# A nanobody against an acidic loop of a YdhG-like protein

An aspartate with an asparagine on one side and an isoleucine on the other marks this site on a YdhG-like domain-containing protein from Flavobacteriia. The binder is a 117-residue nanobody, numbered sequentially along its chain. Every structure and binding outcome here is computed, not measured.

Target: MANPKARNTVEYISFSPKWESHFNAIHKVLQNTELEETIKWGAPCYTFKGKNLIGMVGFKNHCAVWFHKGALLKDDNDILINAQPGKTQMLRQIRYTENETVDTQLLENYISETIENEKG

Starting nanobody: QVQLVESGGGLVQAGGSLRLSCAASGIIFSEYNMAWYRQDPGKQRALVARIYRADYLYYDDSVKGRFTISRDNAKNTVHLQMNSLKPEDTAVYYCNALSRKYNLNYWGQGTQVTVSS

Predicted complex (target, then binder):
Amino acid sequence: MANPKARNTVEYISFSPKWESHFNAIHKVLQNTELEETIKWGAPCYTFKGKNLIGMVGFKNHCAVWFHKGALLKDDNDILINAQPGKTQMLRQIRYTENETVDTQLLENYISETIENEKG
Amino acid sequence: QVQLVESGGGLVQAGGSLRLSCAASGIIFSEYNMAWYRQDPGKQRALVARIYRADYLYYDDSVKGRFTISRDNAKNTVHLQMNSLKPEDTAVYYCNALSRKYNLNYWGQGTQVTVSS
């Protein structure tokens, strides 16, 4: 969930104990990138040259990595979800349930692609 | 009518091997991400391994190096080779077919795997 009290990603994760292991894995992948970390809309947001590119957020029954330009990803393995069909052309997400671990290699591949798309 | 039919479960001694098979009909098999899940009594189904339609592989950490998932798109089958089995691998194993493109999610009836110590 969005948390308006969180001032940084570590603090956000501490407020979300259900998703702590998921968020730690996601954050660790993102820390190894050139993206700048911030908080927007009460949740971690990672920017490239000031533009929002990736977010992560927890919900009751899942957590998600949001790709602000997810429609540009090839997604040959059909893992992206359009959670707001008809409302946005670009937003996509990877979802994780409580019983799934974060596949960091797959996540790295998607993150690297979306960063390269912004450079292109 | 979509059907996923598992086979290959059974009773095996610790250290042994089993090969689970899942035969799919009624879908365009190559368009689906195929997976094996397990279910322990009183728990939700948990992902064991997935082979994505473009052949990317996912394994739960508890089975890495022991289990191998594979698919045969010509025969519409997915397999789970289970080696070095442990008593904690005992569960009902379910075949799953998922398409985000078509918003479809199918399950088999499950096959029991029992590993004796």

That aspartate is D78, in a target loop running from D75 to I81. A second stretch, N99 to D103, leads into helical Q105 and L106. The binder initially meets the first loop with N33 (CDR1), Y52, R53 and A54 (CDR2), and R100 and K101 (CDR3). Its Y56 and Y58 (CDR2) and framework Q44 reach the second stretch. Each round alters the parent sequence, the best design so far.

## Round 1: R50→H

R50→H is predicted to be strongly affinity-reducing. In CDR2, arginine grazes target E100, whereas histidine grazes D103, and binder Y58 loses its hydrogen bond to T101. Removing a long cation from beside an acidic surface may cost more than its light contact suggests.

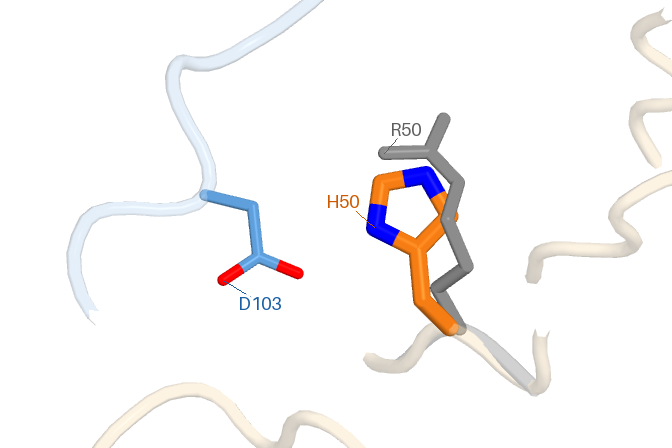
R50→H near target D103, with the old side chain in gray overlaid on the new pose, the new one in orange and the target in blue. Each close-up shows one of several predicted models, with close polar atoms joined by dashes; the text counts only contacts that most of the models share.

## Round 2: Y52→F/Y58→V/S99→D

Relative to the parent sequence, Y52→F/Y58→V/S99→D is predicted to bind far worse. No reliable pose emerges. Valine cannot reproduce Y58's hydrogen bond to target T101, and the new CDR3 aspartate might repel D78, but neither can be singled out.

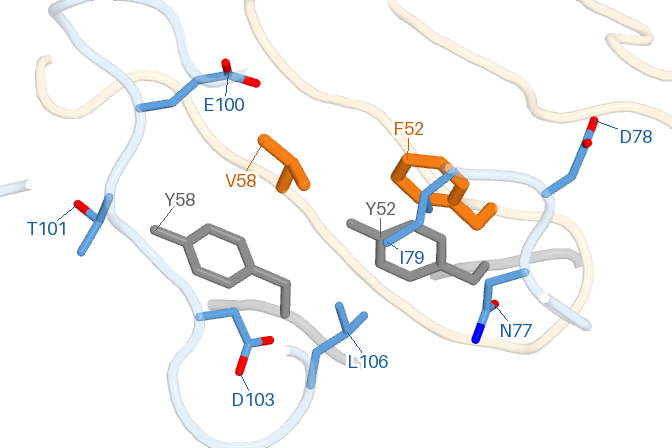
Y52→F and Y58→V with target N77, I79, T101 and D103.

## Round 3: A54→I/K101→N

Swapping in A54→I/K101→N is expected to leave a much weaker binder, and its placement is uncertain. Binder A54 normally nestles against target D76 and N77, where isoleucine may not fit. Asparagine also removes a positive charge beside D78.

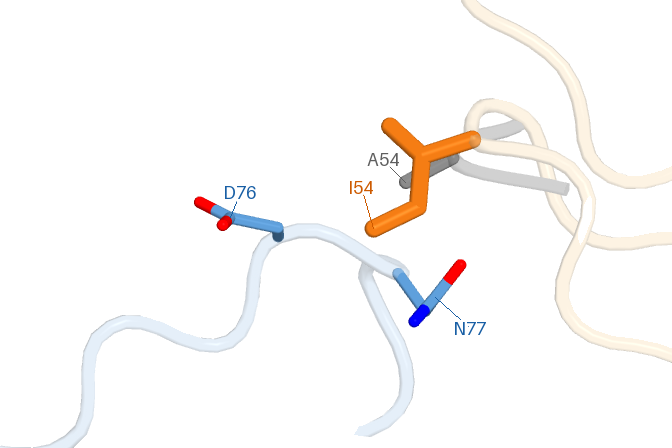
A54→I, overlaid on the parent's pose, with target D76 and N77.

## Round 4: Y52→N/Y56→W

Y52→N/Y56→W renders the modelled binder far less sticky, without a trustworthy pose. The parent's Y52 rests against target N77 and I79, while Y56 hydrogen-bonds to D103 and the L106 backbone. Tryptophan's bulk and missing hydroxyl could matter, though the swaps are confounded.

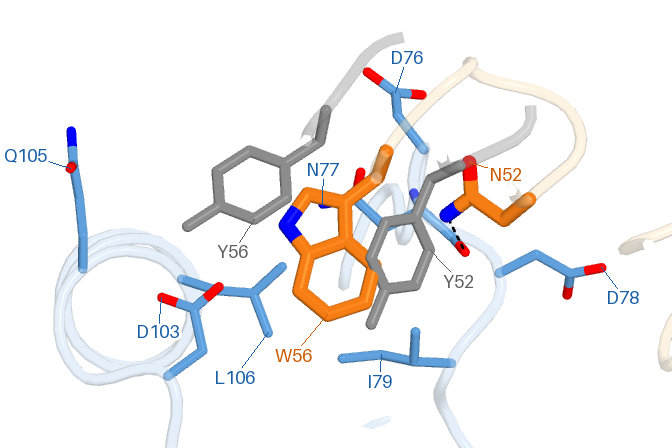
Y52→N and Y56→W with target N77, I79, D103 and L106.

## Round 5: N33→T/R100→K

N33→T/R100→K is classed as sharply affinity-reducing in the prediction. Binder N33 hydrogen-bonds to the backbone of target N77 and D78, but the shorter threonine only brushes N77. K100 keeps the backbone bond to D78 and loses contact with I79. A new salt bridge from binder R50 to E100 apparently cannot compensate.

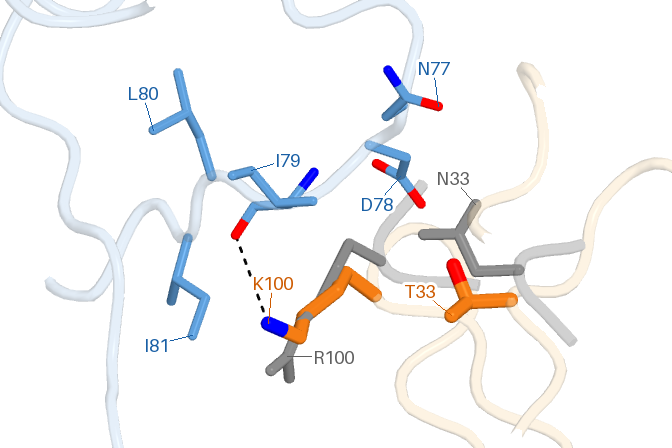
N33→T and R100→K with target N77, D78, I79 and I81.

## Round 6: Y58→H/R100→V

Y58→H/R100→V is predicted to bind better than the parent sequence, and both swaps carry forward. H58 hydrogen-bonds to target D103 instead of T101, and binder Y52 gains contact with L106. Valine preserves arginine's backbone bond to D78 and its packing against D78, I79 and I81. Position 100 therefore seems able to do without a charge, though either swap could supply the gain.

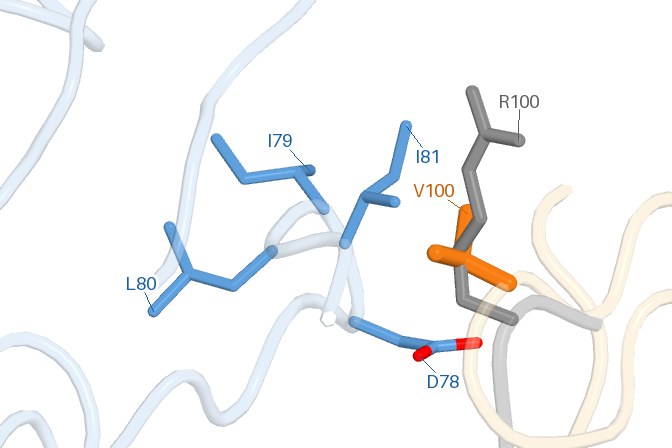
R100→V with target D78, I79 and I81.

## Round 7: S30→R/Y56→H/Y102→R

Introducing S30→R/Y56→H/Y102→R should, by computation, give a stronger binder, and this becomes the parent sequence. H56 keeps the hydrogen bond to target D103, gives up the one to L106's backbone, and now touches Q105 as well as L106. Binder H58 shifts its hydrogen bonding to T101, and framework L47 pairs backbone to backbone with N99.

Neither arginine makes a lasting contact. They may complement the site's negative charge from a distance, but the credit cannot be divided.

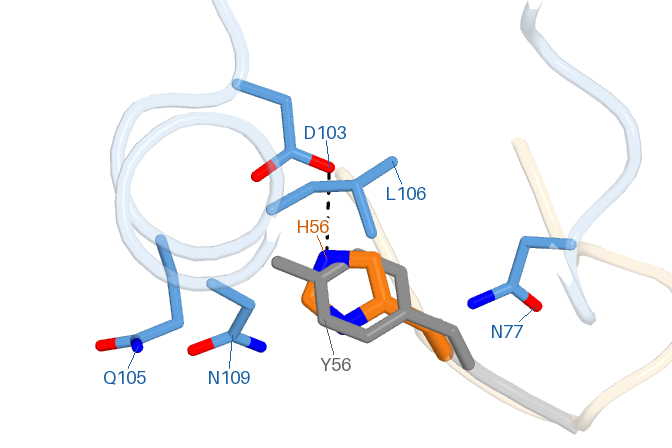
Y56→H with target D103, Q105 and L106.

## Round 8: Y52→T

Y52→T makes the binder stickier in the prediction and is kept. Tyrosine spreads across target N77, I79 and L106, while threonine touches only N77 and hydrogen-bonds to it. Binder A54 regains packing against N77 but loses its backbone bond there. A short, well-placed hydroxyl seems worth more here than a broad aromatic contact.

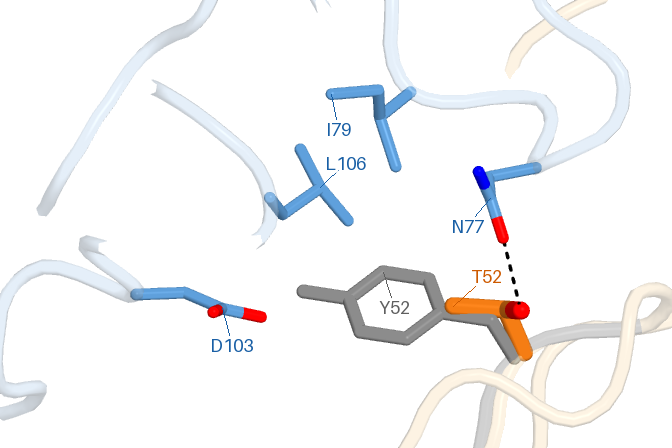
Y52→T with target N77, I79 and L106.

## Round 9: E31→F/L98→R/S99→G

The computed verdict on E31→F/L98→R/S99→G is strongly affinity-reducing, with no dependable pose. Binder E31 and S99 only skim target D78, and L98 has no persistent contact, so the interface explains little. A disturbed CDR3 conformation is one possibility.

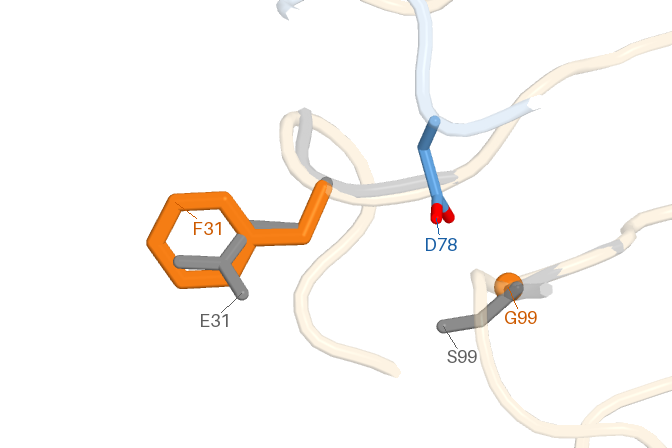
E31→F and S99→G, overlaid on the parent's pose, with target D78.

## Round 10: R53→K/L98→I/V100→S

Against the parent sequence, R53→K/L98→I/V100→S is predicted to bind much worse. Lysine lacks R53's hydrogen bond to the target D76 backbone, and position 98 stays off the interface. S100 adds a hydrogen bond to D78 but abandons I79 and I81. Extra polar contact seems a poor exchange for these losses.

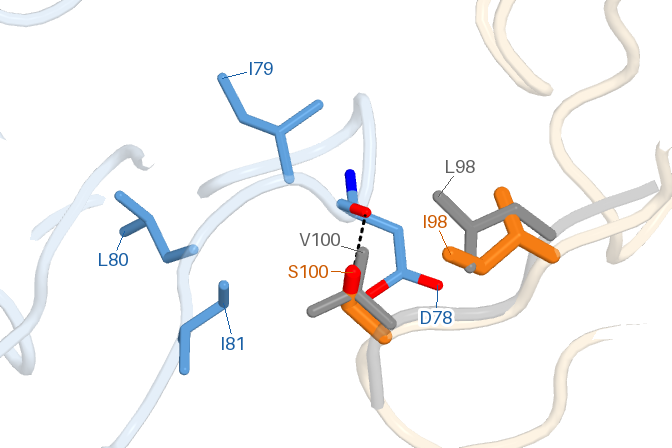
V100→S and L98→I with target D78, I79 and I81.

## Round 11: R53→S/H56→L/Y59→F

With R53→S/H56→L/Y59→F swapped in, the expected result is a far weaker binder with an unresolved pose. Serine is probably too short to reach target D76 as arginine does, and leucine cannot hydrogen-bond to D103. Binder Y59 only grazes T101, making it a less obvious suspect.

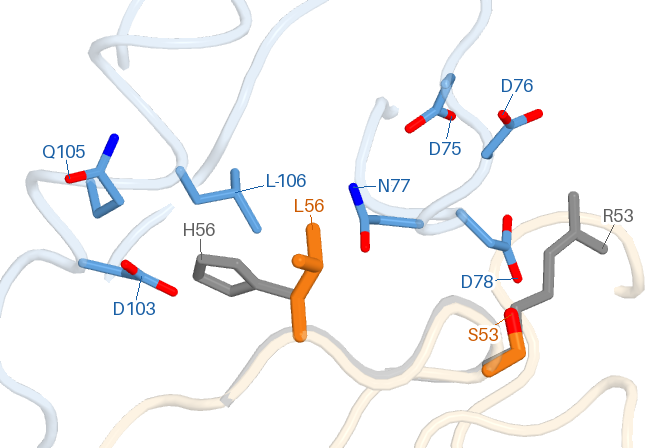
H56→L and R53→S, overlaid on the parent's pose, with target D76, D78, D103 and L106.

## Round 12: L104→E

L104→E leaves the modelled binder about as sticky as before and is not retained. Neither side chain at this CDR3 position holds on to the target, which may explain the tolerance. Binder S99 gains a hydrogen bond to D78 without evident benefit.

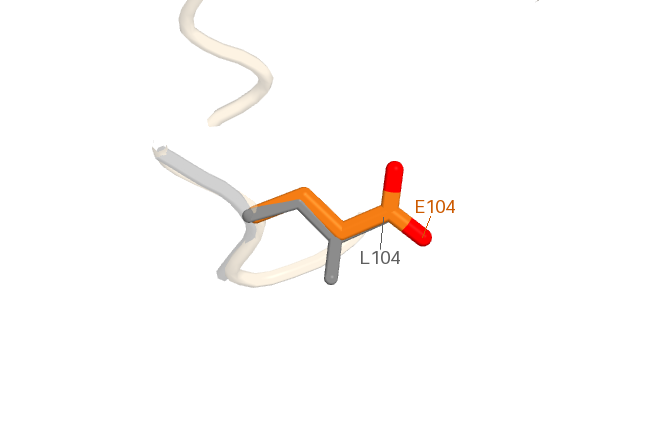
L104→E, with no target residue close enough to draw.

## Round 13: K101→H

K101→H comes out as heavily affinity-reducing in the prediction. Lysine lies against target D78 and bonds to it through the backbone, whereas histidine disengages. The pose shifts, and binder Q44 and L47 lose their bonds to N99. A flexible cation may help hold CDR3 against the aspartate.

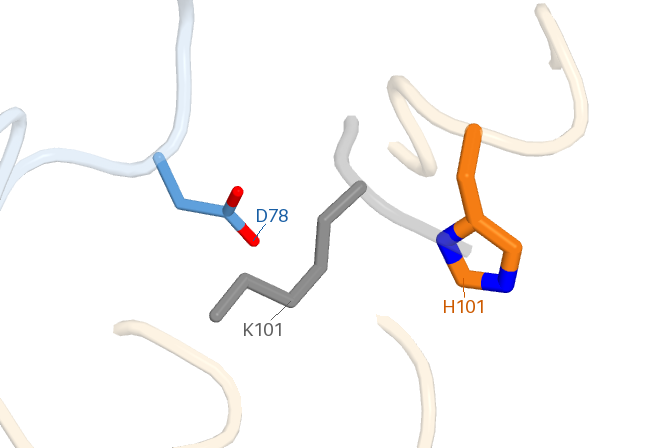
K101→H beside target D78.

## Round 14: S99→M

Relative to the parent sequence, S99→M is predicted to bind far worse. The binder loses only a glancing contact with target D78, too little to explain the drop. Perhaps serine's small polar side chain supports the shape of CDR3.

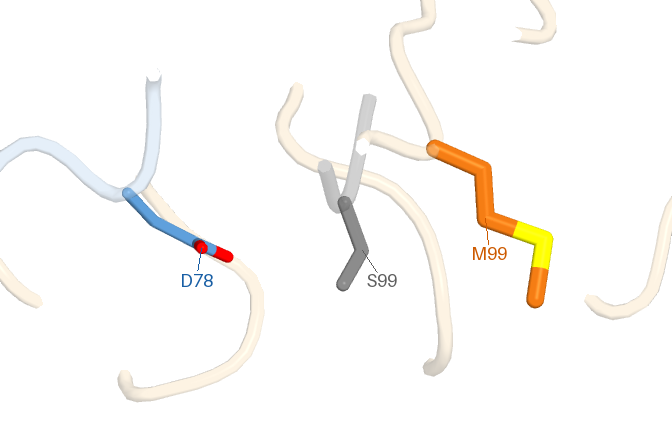
S99→M beside target D78.

## Round 15: R50→L/T52→N

Swapping in R50→L/T52→N is expected to weaken binding greatly, and no convincing pose is found. In this parent, R50 forms a salt bridge with target E100, which leucine cannot make. Asparagine may also miss the geometry of T52's hydrogen bond to N77.

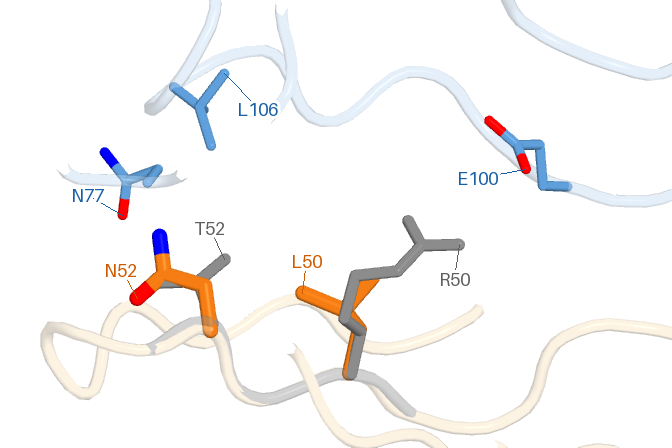
T52→N and R50→L, overlaid on the parent's pose, with target N77 and E100.

## Round 16: K101→E

K101→E renders the binder much less sticky by computation and leaves its position undefined. The charge next to target D78 is reversed, so repulsion is plausible. Together with the histidine and asparagine variants, this suggests that the side chain matters even though K101's hydrogen bond uses its backbone.

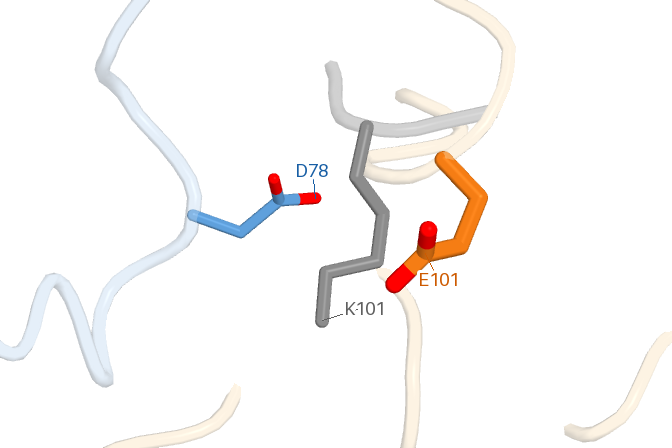
K101→E, overlaid on the parent's pose, with target D78.

## Round 17: N33→L/S99→G

N33→L/S99→G is predicted to be severely affinity-reducing, with no credible pose. Leucine lacks the amide with which N33 grips the target backbone at N77 and D78, and glycine may loosen CDR3. Either could be responsible.

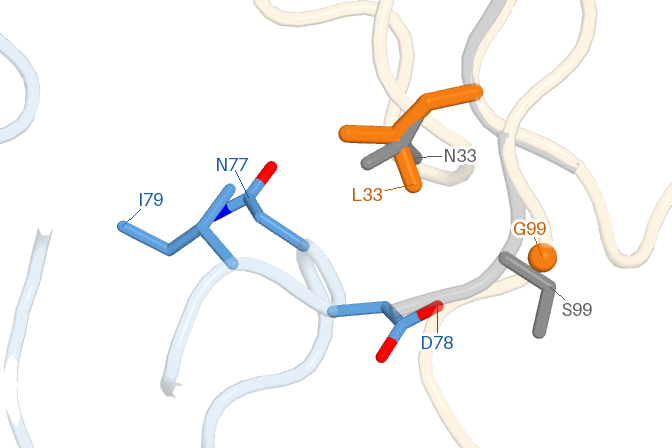
N33→L and S99→G, overlaid on the parent's pose, with target N77, D78 and I79.

## The resulting design

The best design comes from round 8 and carries S30→R/Y52→T/Y56→H/Y58→H/R100→V/Y102→R. It is predicted to bind far better than the starting nanobody, with a confidently modelled interface.

Final sequence: QVQLVESGGGLVQAGGSLRLSCAASGIIFREYNMAWYRQDPGKQRALVARITRADHLHYDDSVKGRFTISRDNAKNTVHLQMNSLKPEDTAVYYCNALSVKRNLNYWGQGTQVTVSS

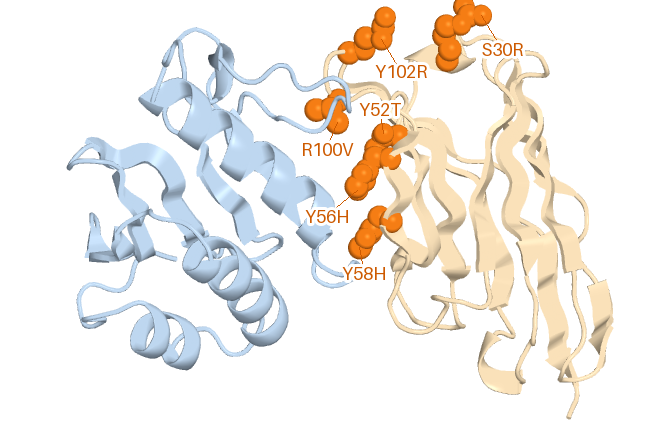
The final complex, with the target in pale blue, the binder in pale orange and the changed side chains as orange spheres.

## What this target wants

Along the target's D76 to I81 loop, the predictions favor well-placed hydrogen bonds with modest nonpolar cover. Binder N33 and R53 reach the loop's backbone, a small A54 fits close against it, and T52 bonds to N77. V100 covers I79 and I81, while K101 sits against D78.

Along the second stretch, they favor R50 opposite target E100, and histidines at binder positions 56 and 58 to bond with D103 and T101. Framework Q44 and L47 secure N99.

The clearest things to avoid, from single swaps, are histidine at binder position 50, histidine or glutamate at 101, and methionine in place of S99. Replacing N33 or R53, enlarging A54 and putting serine at 100 also look unfavorable in the predictions, although those changes appear only in combination with others.